# Varying an antibody Fv against an Nbr1 FW domain-containing protein

The target, an Nbr1 FW domain-containing protein from Chloroflexota: MRPWWWICLTCLLGAGLLAACAPSKSTSVVFVPPTAARSATEATPSASMPPPPRASATPQCTPQLRYLEDLSIPDGSIVQPGETLDKRWAVENAGNCNWDASYSLRLIAGPALGAPESMPLYPARAGTQAVIRILFTAPQANGIYRSAWQAFDPRGVPFGDPIFIEIQVGGP

The starting Fv, numbered sequentially along each chain: VH: EVQLVQSGGDLVQPGGSLRLSCAVSGFTFSKYEMTWVRQAPGRGLEWVSLIDTNGNTYYADSVKGRFTISRDNSKNTLYLQMNSLRVEDTAVYYCARIVQLAISTLVLDYWGQGTLVTVSS VL: DIQMTQSPSALSASVGDRVTITCQASQDILSSLNWYQQKPGKAPKLLIYDASKLYTGVPSRFSGGGSGTDFTFTISSLQPEDIATYYCHQLVDEPFTFGQGTKVELK

Predicted complex (target, then binder):
């Protein structure tokens, strides 16, 4: 079994692109290039009209995630200290955005339970189902633990149903 | 019986255009995603393009900007418009139906018979 | 991009031999890996989906295994009709890539 981090590393190599800026109001993009004015530079041709930089606003999609069911580790499972927990959830991409490496799954409440607090969201095209999986490590201290997670879009906006693991470390 | 019947293959010169068709029967076409896969002579399979049930389209980098996948649900027909053809586009082209057989697994369960496109001067 | 590396590219085996083909994904794709068989001049056919599940009508001598990035395809006892090229494939993320194929021939 490989940690999902390897997916991140591969995606980073291919990430090209597209930090689309939100369009500002009705104004054409206006910026002043950072020009160091030198004593002799007044004859700089005004070659730049800065090109209109911009990712043109494209039609926005609306991301949505619908929780379907737990596929492993039912709520309240009794586990041993330090046990590795292969938690899996079935979800649906219920929006009209495709999930790619620019989407993330992030901790929103409770302890991380040994997982990274942010990870790439598993890819899924709109309208398809997917499995979300996190490898957790049970804490050493006995007690009841709940770790809650939610998807985030490329702009860092949360969307969709939260998902969680709930365990009891140590027990009768 | 599910059938995918392909047509439109031809010999064309570089820079030319061609439209492939895949006529389907035996299922409700509008409910399934569809894809094109090609195979150059003596080579492996290469994914070309995909269209979902909402009409969103996806392309391999090698064909992006030159090929257009489309569907006409009223005619139960999938299309691939190929423009600016190159010698390296020479291949047998297959259409295929996409279905989800497991929560995280999509498959190509039915394939057309293939049609040959030859791009040569 | 998810690259699929298949090994070997070709093999020769006798009828009755066990044949094993491997496929490695460049990223974790869980169990979302499919295997196709293609005979010369024919369209591919689905054999195995979700890494290990047999498609309807596929003989039980075919099997698949693995998860994450490392997958195997096995023919437990090669038959003459199994002479074909075999491909792994993922439909997880664009581009939806195939392995380069493994040609299985009779010795």
């Amino acid at each position: 079994m490989r940690p999902w981090w390897w997916i991140c590393l591969t995606c980073l190599l291919g990430a090209g692109l597209l930090a689309a800026c939100a369009p500002s109001k009705s104004t054409s993009v206006v910026f002043v290039p950072p020009t160091a004015a030198r004593s002799a530079t007044e004859a700089t041709p005004s070659a730049s009209m800065p090109p209109p930089p911009r990712a043109s606003a494209t039609p926005q999609c609306t991301p949505q995630l619908r929780y379907l069911e737990d596929l492993s580790i039912p709520d309240g499972s009794i586990v041993q200290p330090g046990e590795t927990l292969d938690k899996r959830w079935a979800v649906e991409n219920a929006g009209n955005c495709n999930w790619d490496a620019s989407y993330s799954l992030r901790l929103i409440a409770g302890p991380a339970l040994g997982a990274p607090e942010s990870m790439p969201l598993y890819p899924a095209r709109a309208g398809t189902q997917a499995v979300i999986r996190i490898l957790f490590t049970a804490p050493q201290a006995n007690g009841i633990y709940r770790s809650a997670w939610q998807a985030f879009d490329p702009r860092g906006v949360p969307f969709g149903d939260p998902i969680f693991i709930e365990i009891q470390v140590g027990g009768p | 019986e599910v059938q995918l019947v392909q047509s439109g293959g031809d010999l064309v010169q570089p820079g030319g255009s061609l439209r492939l068709s895949c006529a389907v029967s035996g299922f409700t076409f509008s409910k399934y995603e569809m894809t094109w896969v090609r195979q150059a002579p003596g080579r492996g399979l290469e994914w070309v393009s995909l269209i979902d049930t909402n009409g969103n389209t996806y392309y391999a980098d090698s064909v992006k900007g030159r090929f257009t996948i489309s569907r006409d649900n009223s005619k139960n027909t999938l299309y691939l418009q190929m423009n600016s053809l190159r010698v390296e586009d020479t291949a047998v082209y297959y259409c295929a139906r996409i279905v989800q057989l497991a929560i995280s697994t999509l498959v190509l369960d039915y394939w057309g018979q293939g049609t040959l496109v030859t791009v040569s001067s | 991009d998810i690259q699929m590396t298949q090994s070997p590219s070709a093999l020769s085996a006798s009828v009755g031999d066990r044949v094993t083909i491997t496929c490695q994904a460049s990223q974790d794709i869980l169990s979302s890996l499919n295997w196709y068989q293609q005979k010369p001049g024919k369209a591919p056919k689905l054999l195995i989906y979700d890494a290990s599940k047999l498609y309807t009508g596929v003989p039980s001598r075919f099997s698949g295994g693995g998860s994450g990035t490392d997958f195997t395809f096995t023919i437990s006892s090669l038959q003459p009709e199994d002479i074909a090229t075999y491909y792994c494939h993922q439909l997880v993320d664009e581009p939806f890539t195939f392995g380069q194929g493994t040609k299985v021939e009779l010795k």

Every structure and binding outcome here is a prediction, with no experimental measurement behind it.

## 1. VL V92→M

VL V92, in CDR-L3, rests against target Y122 and P123. The variant is predicted to reduce affinity sharply. No reliable complex emerges, so any explanation is an inference: the longer methionine may not fit where compact valine does. The starting design remains the parent.

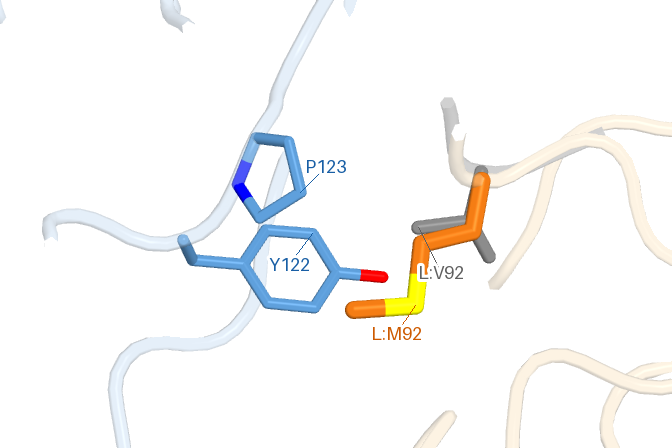
VL V92→M beside target Y122 and P123, with the old side chain gray, the new one orange and target residues blue. Dashes in these pictures mark polar contacts in a single prediction; only those that persist from model to model count as bonds in the text.

## 2. VH L50→H + VH I103→L + VL D93→R + VL F96→L

VH L50 lies against target R125, which VL F96 grazes. VH I103 covers target L71, A90 and Q129–V131, and VL D93 meets target P123. With these substitutions, predicted binding goes down steeply. The model cannot place the variant reliably, and no single substitution can be blamed. The parent stays.

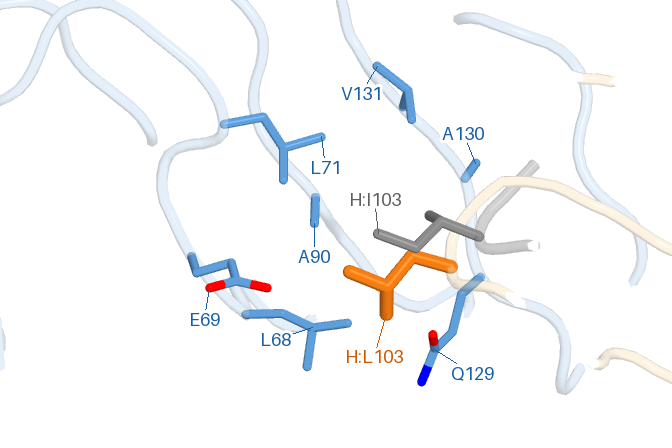
VH I103→L near target L71, A90, Q129, A130 and V131.

## 3. VL L30→G

VL L30, in CDR-L1, nestles against target Y122 and V131. Glycine here should make binding much weaker. The docking becomes uncertain, plausibly because removing the side chain leaves this hydrophobic patch uncovered. The substitution is dropped.

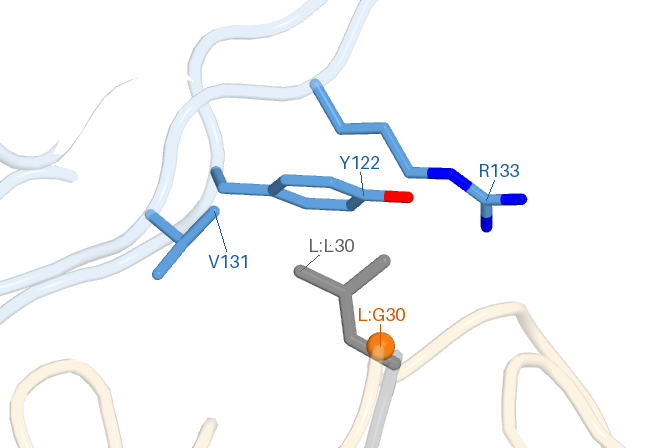
VL L30→G with target Y122, V131 and R133.

## 4. VL D28→S

VL D28, in CDR-L1, only brushes target Y122 and R133. Serine probably impairs binding. No dependable structure results, but losing a negative charge near the arginine may be the cost. The parent is kept.

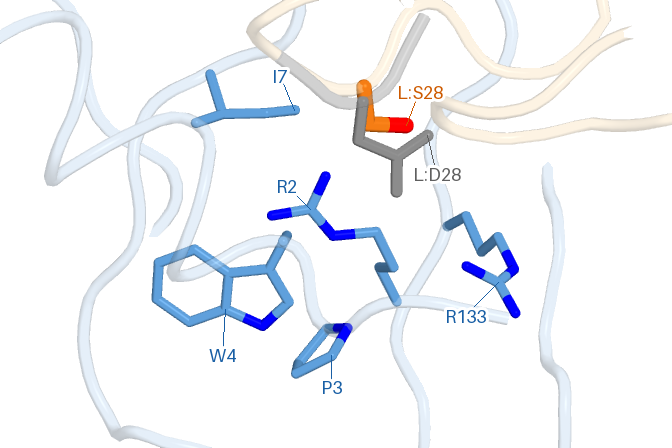
VL D28→S laid onto the parent's pose, with target R2, P3, W4, I7 and R133.

## 5. VL L30→E

This variant again replaces the leucine that covers target Y122 and V131. It is expected to bind far less strongly and is discarded. Its placement is unresolved. Although target R133 is nearby, a carboxylate seems a poor replacement for nonpolar surface.

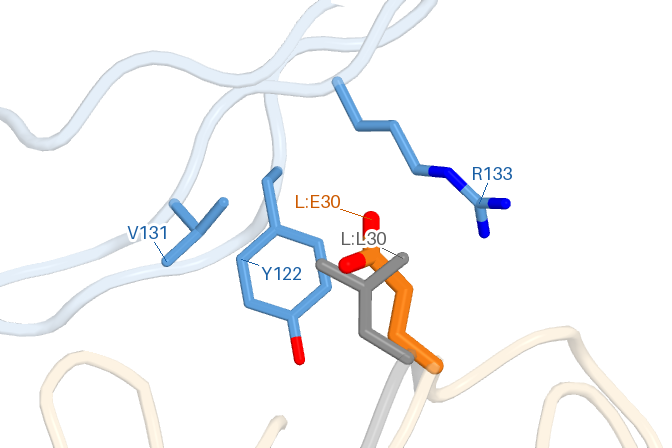
VL L30→E with target Y122, V131 and R133.

## 6. VL Q27→S

VL Q27, in CDR-L1, makes no lasting contact with the target. The substitution is predicted to be roughly affinity-neutral. The Fv repositions, but serine finds no partner either, suggesting that glutamine contributes little. The parent is unchanged.

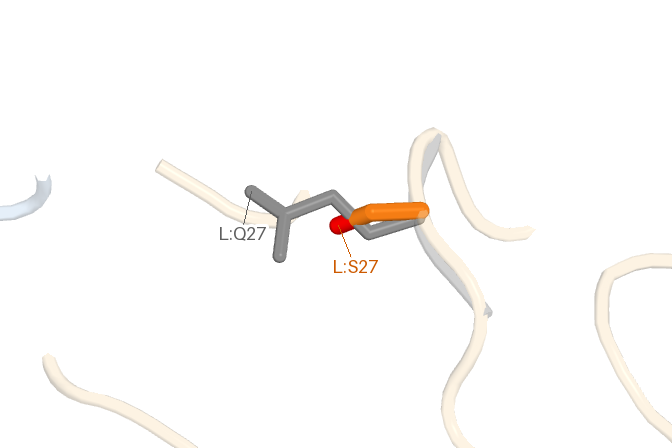
VL Q27→S with the parent laid onto the new pose and no target residue close enough to draw.

## 7. VH Y58→V + VH S104→G + VL D28→Y + VL L30→F

VH Y58, in CDR-H2, hydrogen-bonds to target N98 and leans on it and R125. VH S104 skims target Q129–V131. VL D28 lightly touches target Y122 and R133, while VL L30 covers Y122 and V131. With all four substitutions, predicted binding stays about flat, so the parent stands.

In a shifted complex, VH V58 loses contact, and VL I29 loses its backbone hydrogen bond to target Y122. In exchange, VH G104 bonds backbone to backbone with target Q129, VL Y28 hydrogen-bonds to R133, and VL F30 lies against Y122 and R133. VH Q100 and L106 also settle against target T128 and R125, respectively. Gains and losses may cancel.

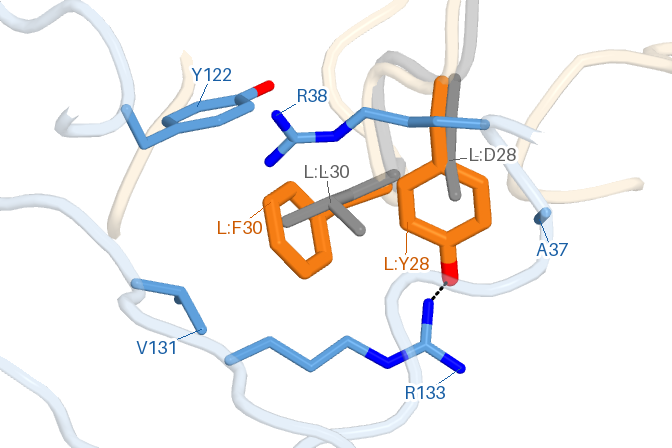
VL L30→F + VL D28→Y near target Y122, V131 and R133, with the parent laid onto the new pose.

## 8. VL Q27→W

The glutamine replaced here has no consistent target partner. Tryptophan should make binding tighter, and this variant becomes the parent. The Fv sits differently, yet VL W27 forms no persistent contact either, so its contacts do not explain the gain.

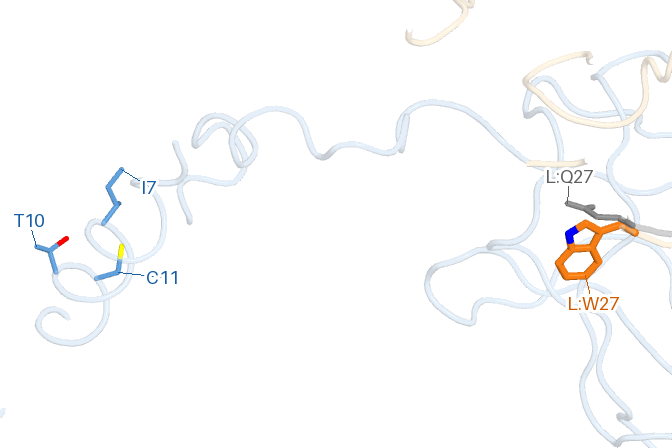
VL Q27→W with target I7, T10 and C11.

## 9. VH L106→E

In this parent, VH L106 of CDR-H3 presses against target R125. Glutamate probably makes little difference to binding and is not kept. It forms a salt bridge with R125, and VH S104 reaches target A130. However, the Fv moves, pulling VH L50 off R125 and breaking the hydrogen bond from VH Q100 to the target Q129 backbone. These losses may offset the new charge pair.

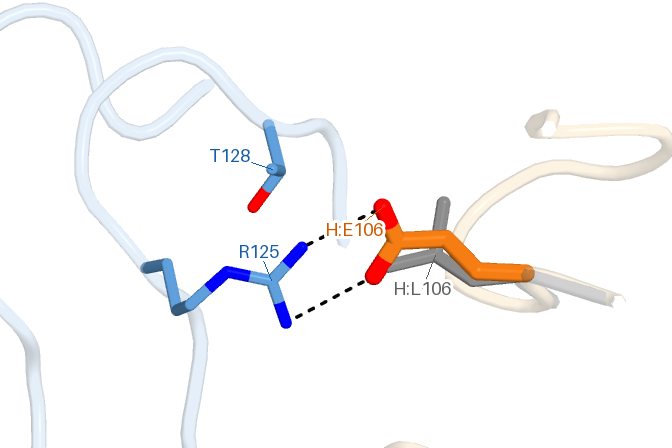
VH L106→E near target R125 and T128, with the parent laid onto the new pose.

## 10. VH D52→E

VH D52, in CDR-H2, sits at the fringe of target R125. With glutamate, the Fv is expected to bind much less strongly, and the parent stays. No trustworthy complex is obtained. Since the charge is unchanged, the extra methylene may crowd the site or disturb the loop.

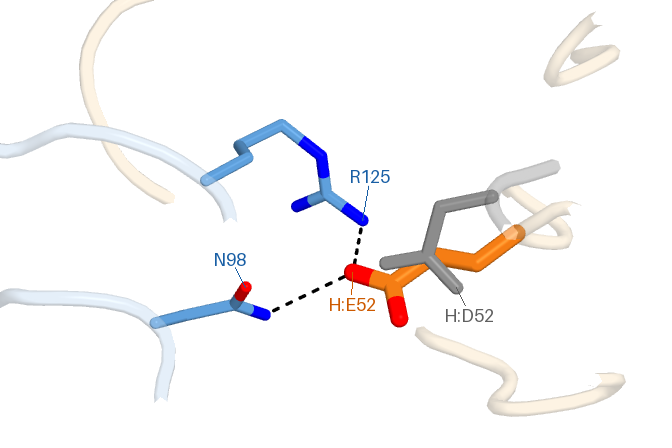
VH D52→E with target N98 and R125.

## 11. VH Y58→L

VH Y58 hydrogen-bonds to target N98. The leucine variant is predicted to reduce affinity and is set aside. Leucine cannot make that bond and loses touch with the target. As the Fv moves, the VL I29 backbone bond to target Y122 also disappears, so the cost may extend beyond the substituted site.

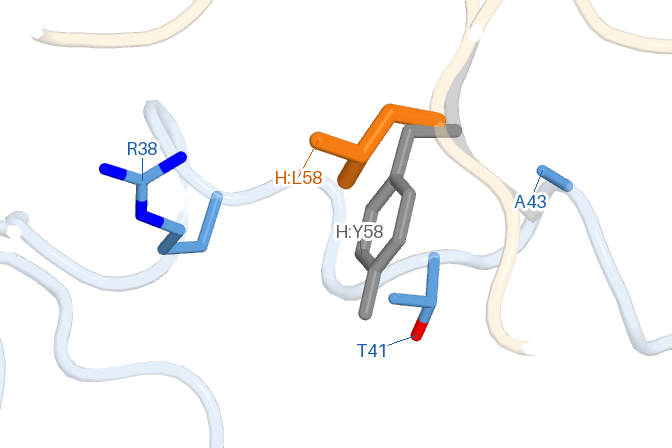
VH Y58→L near target R38, T41 and A43, with the parent laid onto the new pose.

## 12. VH E33→D + VH Y58→D + VH I98→L + VL I29→L

VH E33, in CDR-H1, lies against target R125 and forms a salt bridge with it. VH Y58 bonds to target N98, VH I98 has no regular target contact, and the VL I29 backbone bonds to target Y122. With this set, predicted binding goes down, and the parent remains.

In the rearranged complex, VH D58 takes over the salt bridge while VH D33 merely grazes R125. VL L29 only brushes Y122, and VH L98 stays uninvolved. The lost hydrogen bonds may matter, but the effects cannot be separated.

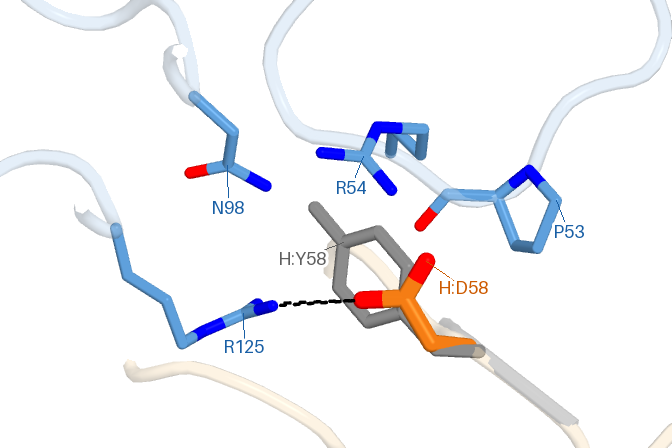
VH Y58→D near target P53, R54, N98 and R125, with the parent laid onto the new pose.

## 13. VL D28→R

In the current parent, VL D28 forms a salt bridge with target R133. Arginine should make binding far weaker and is rejected. The model finds no convincing arrangement, consistent with attraction turning into repulsion between two positive side chains.

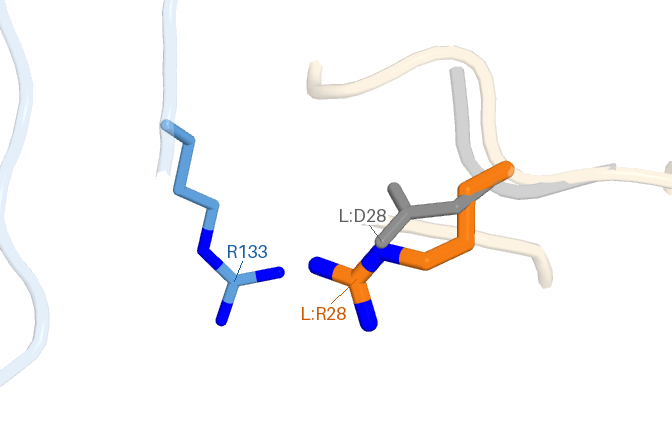
VL D28→R laid onto the parent's pose, with target R133.

## 14. VH Y58→D

Here the tyrosine that bonds to target N98 is replaced on its own. Aspartate probably leaves binding about the same, and the parent is retained. The Fv shifts, and VH D58 holds no stable contact. The N98 bond therefore seems dispensable, and its loss alone cannot explain leucine's result.

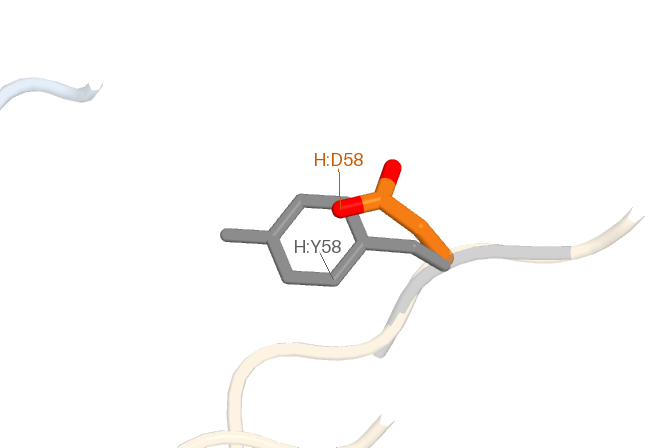
VH Y58→D with the parent laid onto the new pose and no target residue within drawing range.

## 15. VH Y58→W

Another aromatic residue replaces the partner of target N98. This Fv is expected to bind less strongly, so tyrosine stays. The complex is too uncertain to read, though the larger ring may be hard to accommodate.

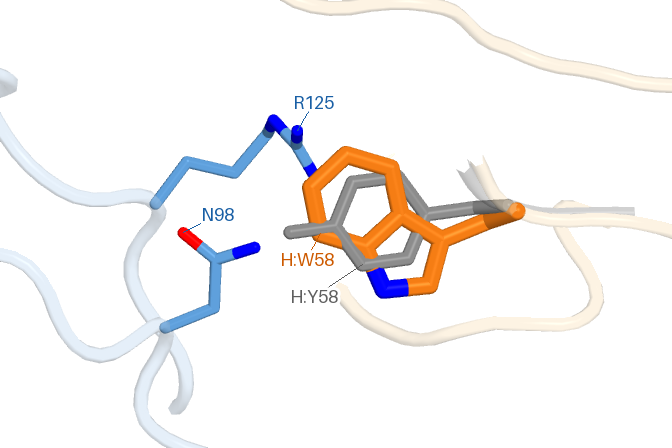
VH Y58→W with target N98 and R125.

## 16. VH I103→P

VH I103, in CDR-H3, lies along the target strand at Q129, A130 and V131. Proline is predicted to enhance affinity greatly, and the variant becomes the parent. With the Fv reseated, VH P103 keeps Q129 and A130 but releases V131, and VH S104 now meets target Y122. Proline restricts backbone rotation, so it may hold the loop in a shape that suits the strand.

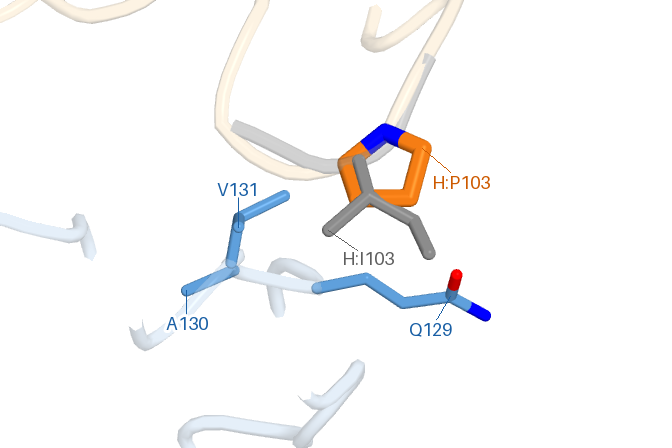
VH I103→P near target Q129, A130 and V131, with the parent laid onto the new pose.

## 17. VH E33→D + VH L106→E + VL I29→F + VL D93→K

VH E33 forms a salt bridge with target R125, and VH L106 rests against the same arginine. The VL I29 backbone bonds to target Y122, and VL D93 lies against P123. With these substitutions, predicted binding goes up, and all four are kept.

The Fv adjusts so that VH D33 and E106 both form salt bridges with R125. VH Y58 also leans on R125, and VH P103 reaches target A90. VL F29 and K93 only skim Y122 and P123, respectively, while Y122 loses its contact with VH S104 and its hydrogen bond to VL S32. The paired acids may drive the gain, but VH L106→E alone was neutral in an earlier parent, so no substitution can take sole credit.

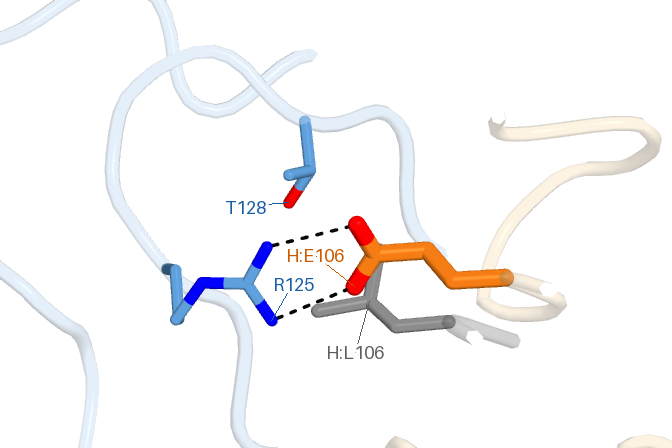
VH L106→E with target R125 and T128.

## What the predictions favor

The best design carries VH E33→D + VH I103→P + VH L106→E + VL Q27→W + VL I29→F + VL D93→K. It has a confidently modelled interface and is predicted to bind far better than the start.

Its sequence: VH: EVQLVQSGGDLVQPGGSLRLSCAVSGFTFSKYDMTWVRQAPGRGLEWVSLIDTNGNTYYADSVKGRFTISRDNSKNTLYLQMNSLRVEDTAVYYCARIVQLAPSTEVLDYWGQGTLVTVSS VL: DIQMTQSPSALSASVGDRVTITCQASWDFLSSLNWYQQKPGKAPKLLIYDASKLYTGVPSRFSGGGSGTDFTFTISSLQPEDIATYYCHQLVKEPFTFGQGTKVELK

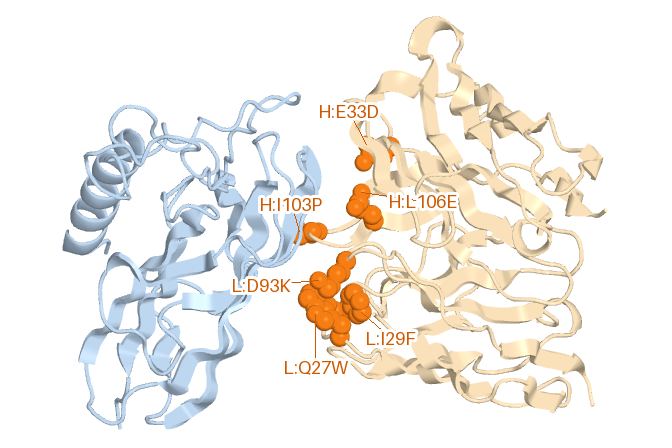
The final complex, with the target pale blue, the Fv pale orange and side chains that differ from the start as orange spheres.

Around the target loop residue R125, the predictions favor acids at VH 33 and 106, flanked by VH L50 and Y58, which also bonds to target N98. Along the target strand T128–V131, they favor proline at VH 103, with VH Q100 and S104 hydrogen-bonding to the target backbone.

Target Y122 and P123 suit nonpolar partners. VL W27 now contacts both, VL V92 meets Y122, and VL L30 spans Y122, V131 and R133. An acid at VL 28 pairs with R133, while its backbone bonds to Y122.

The predictions argue against glycine or glutamate at VL 30, serine or especially arginine at VL 28, longer side chains in place of VL V92 or VH D52, and leucine or tryptophan at VH 58.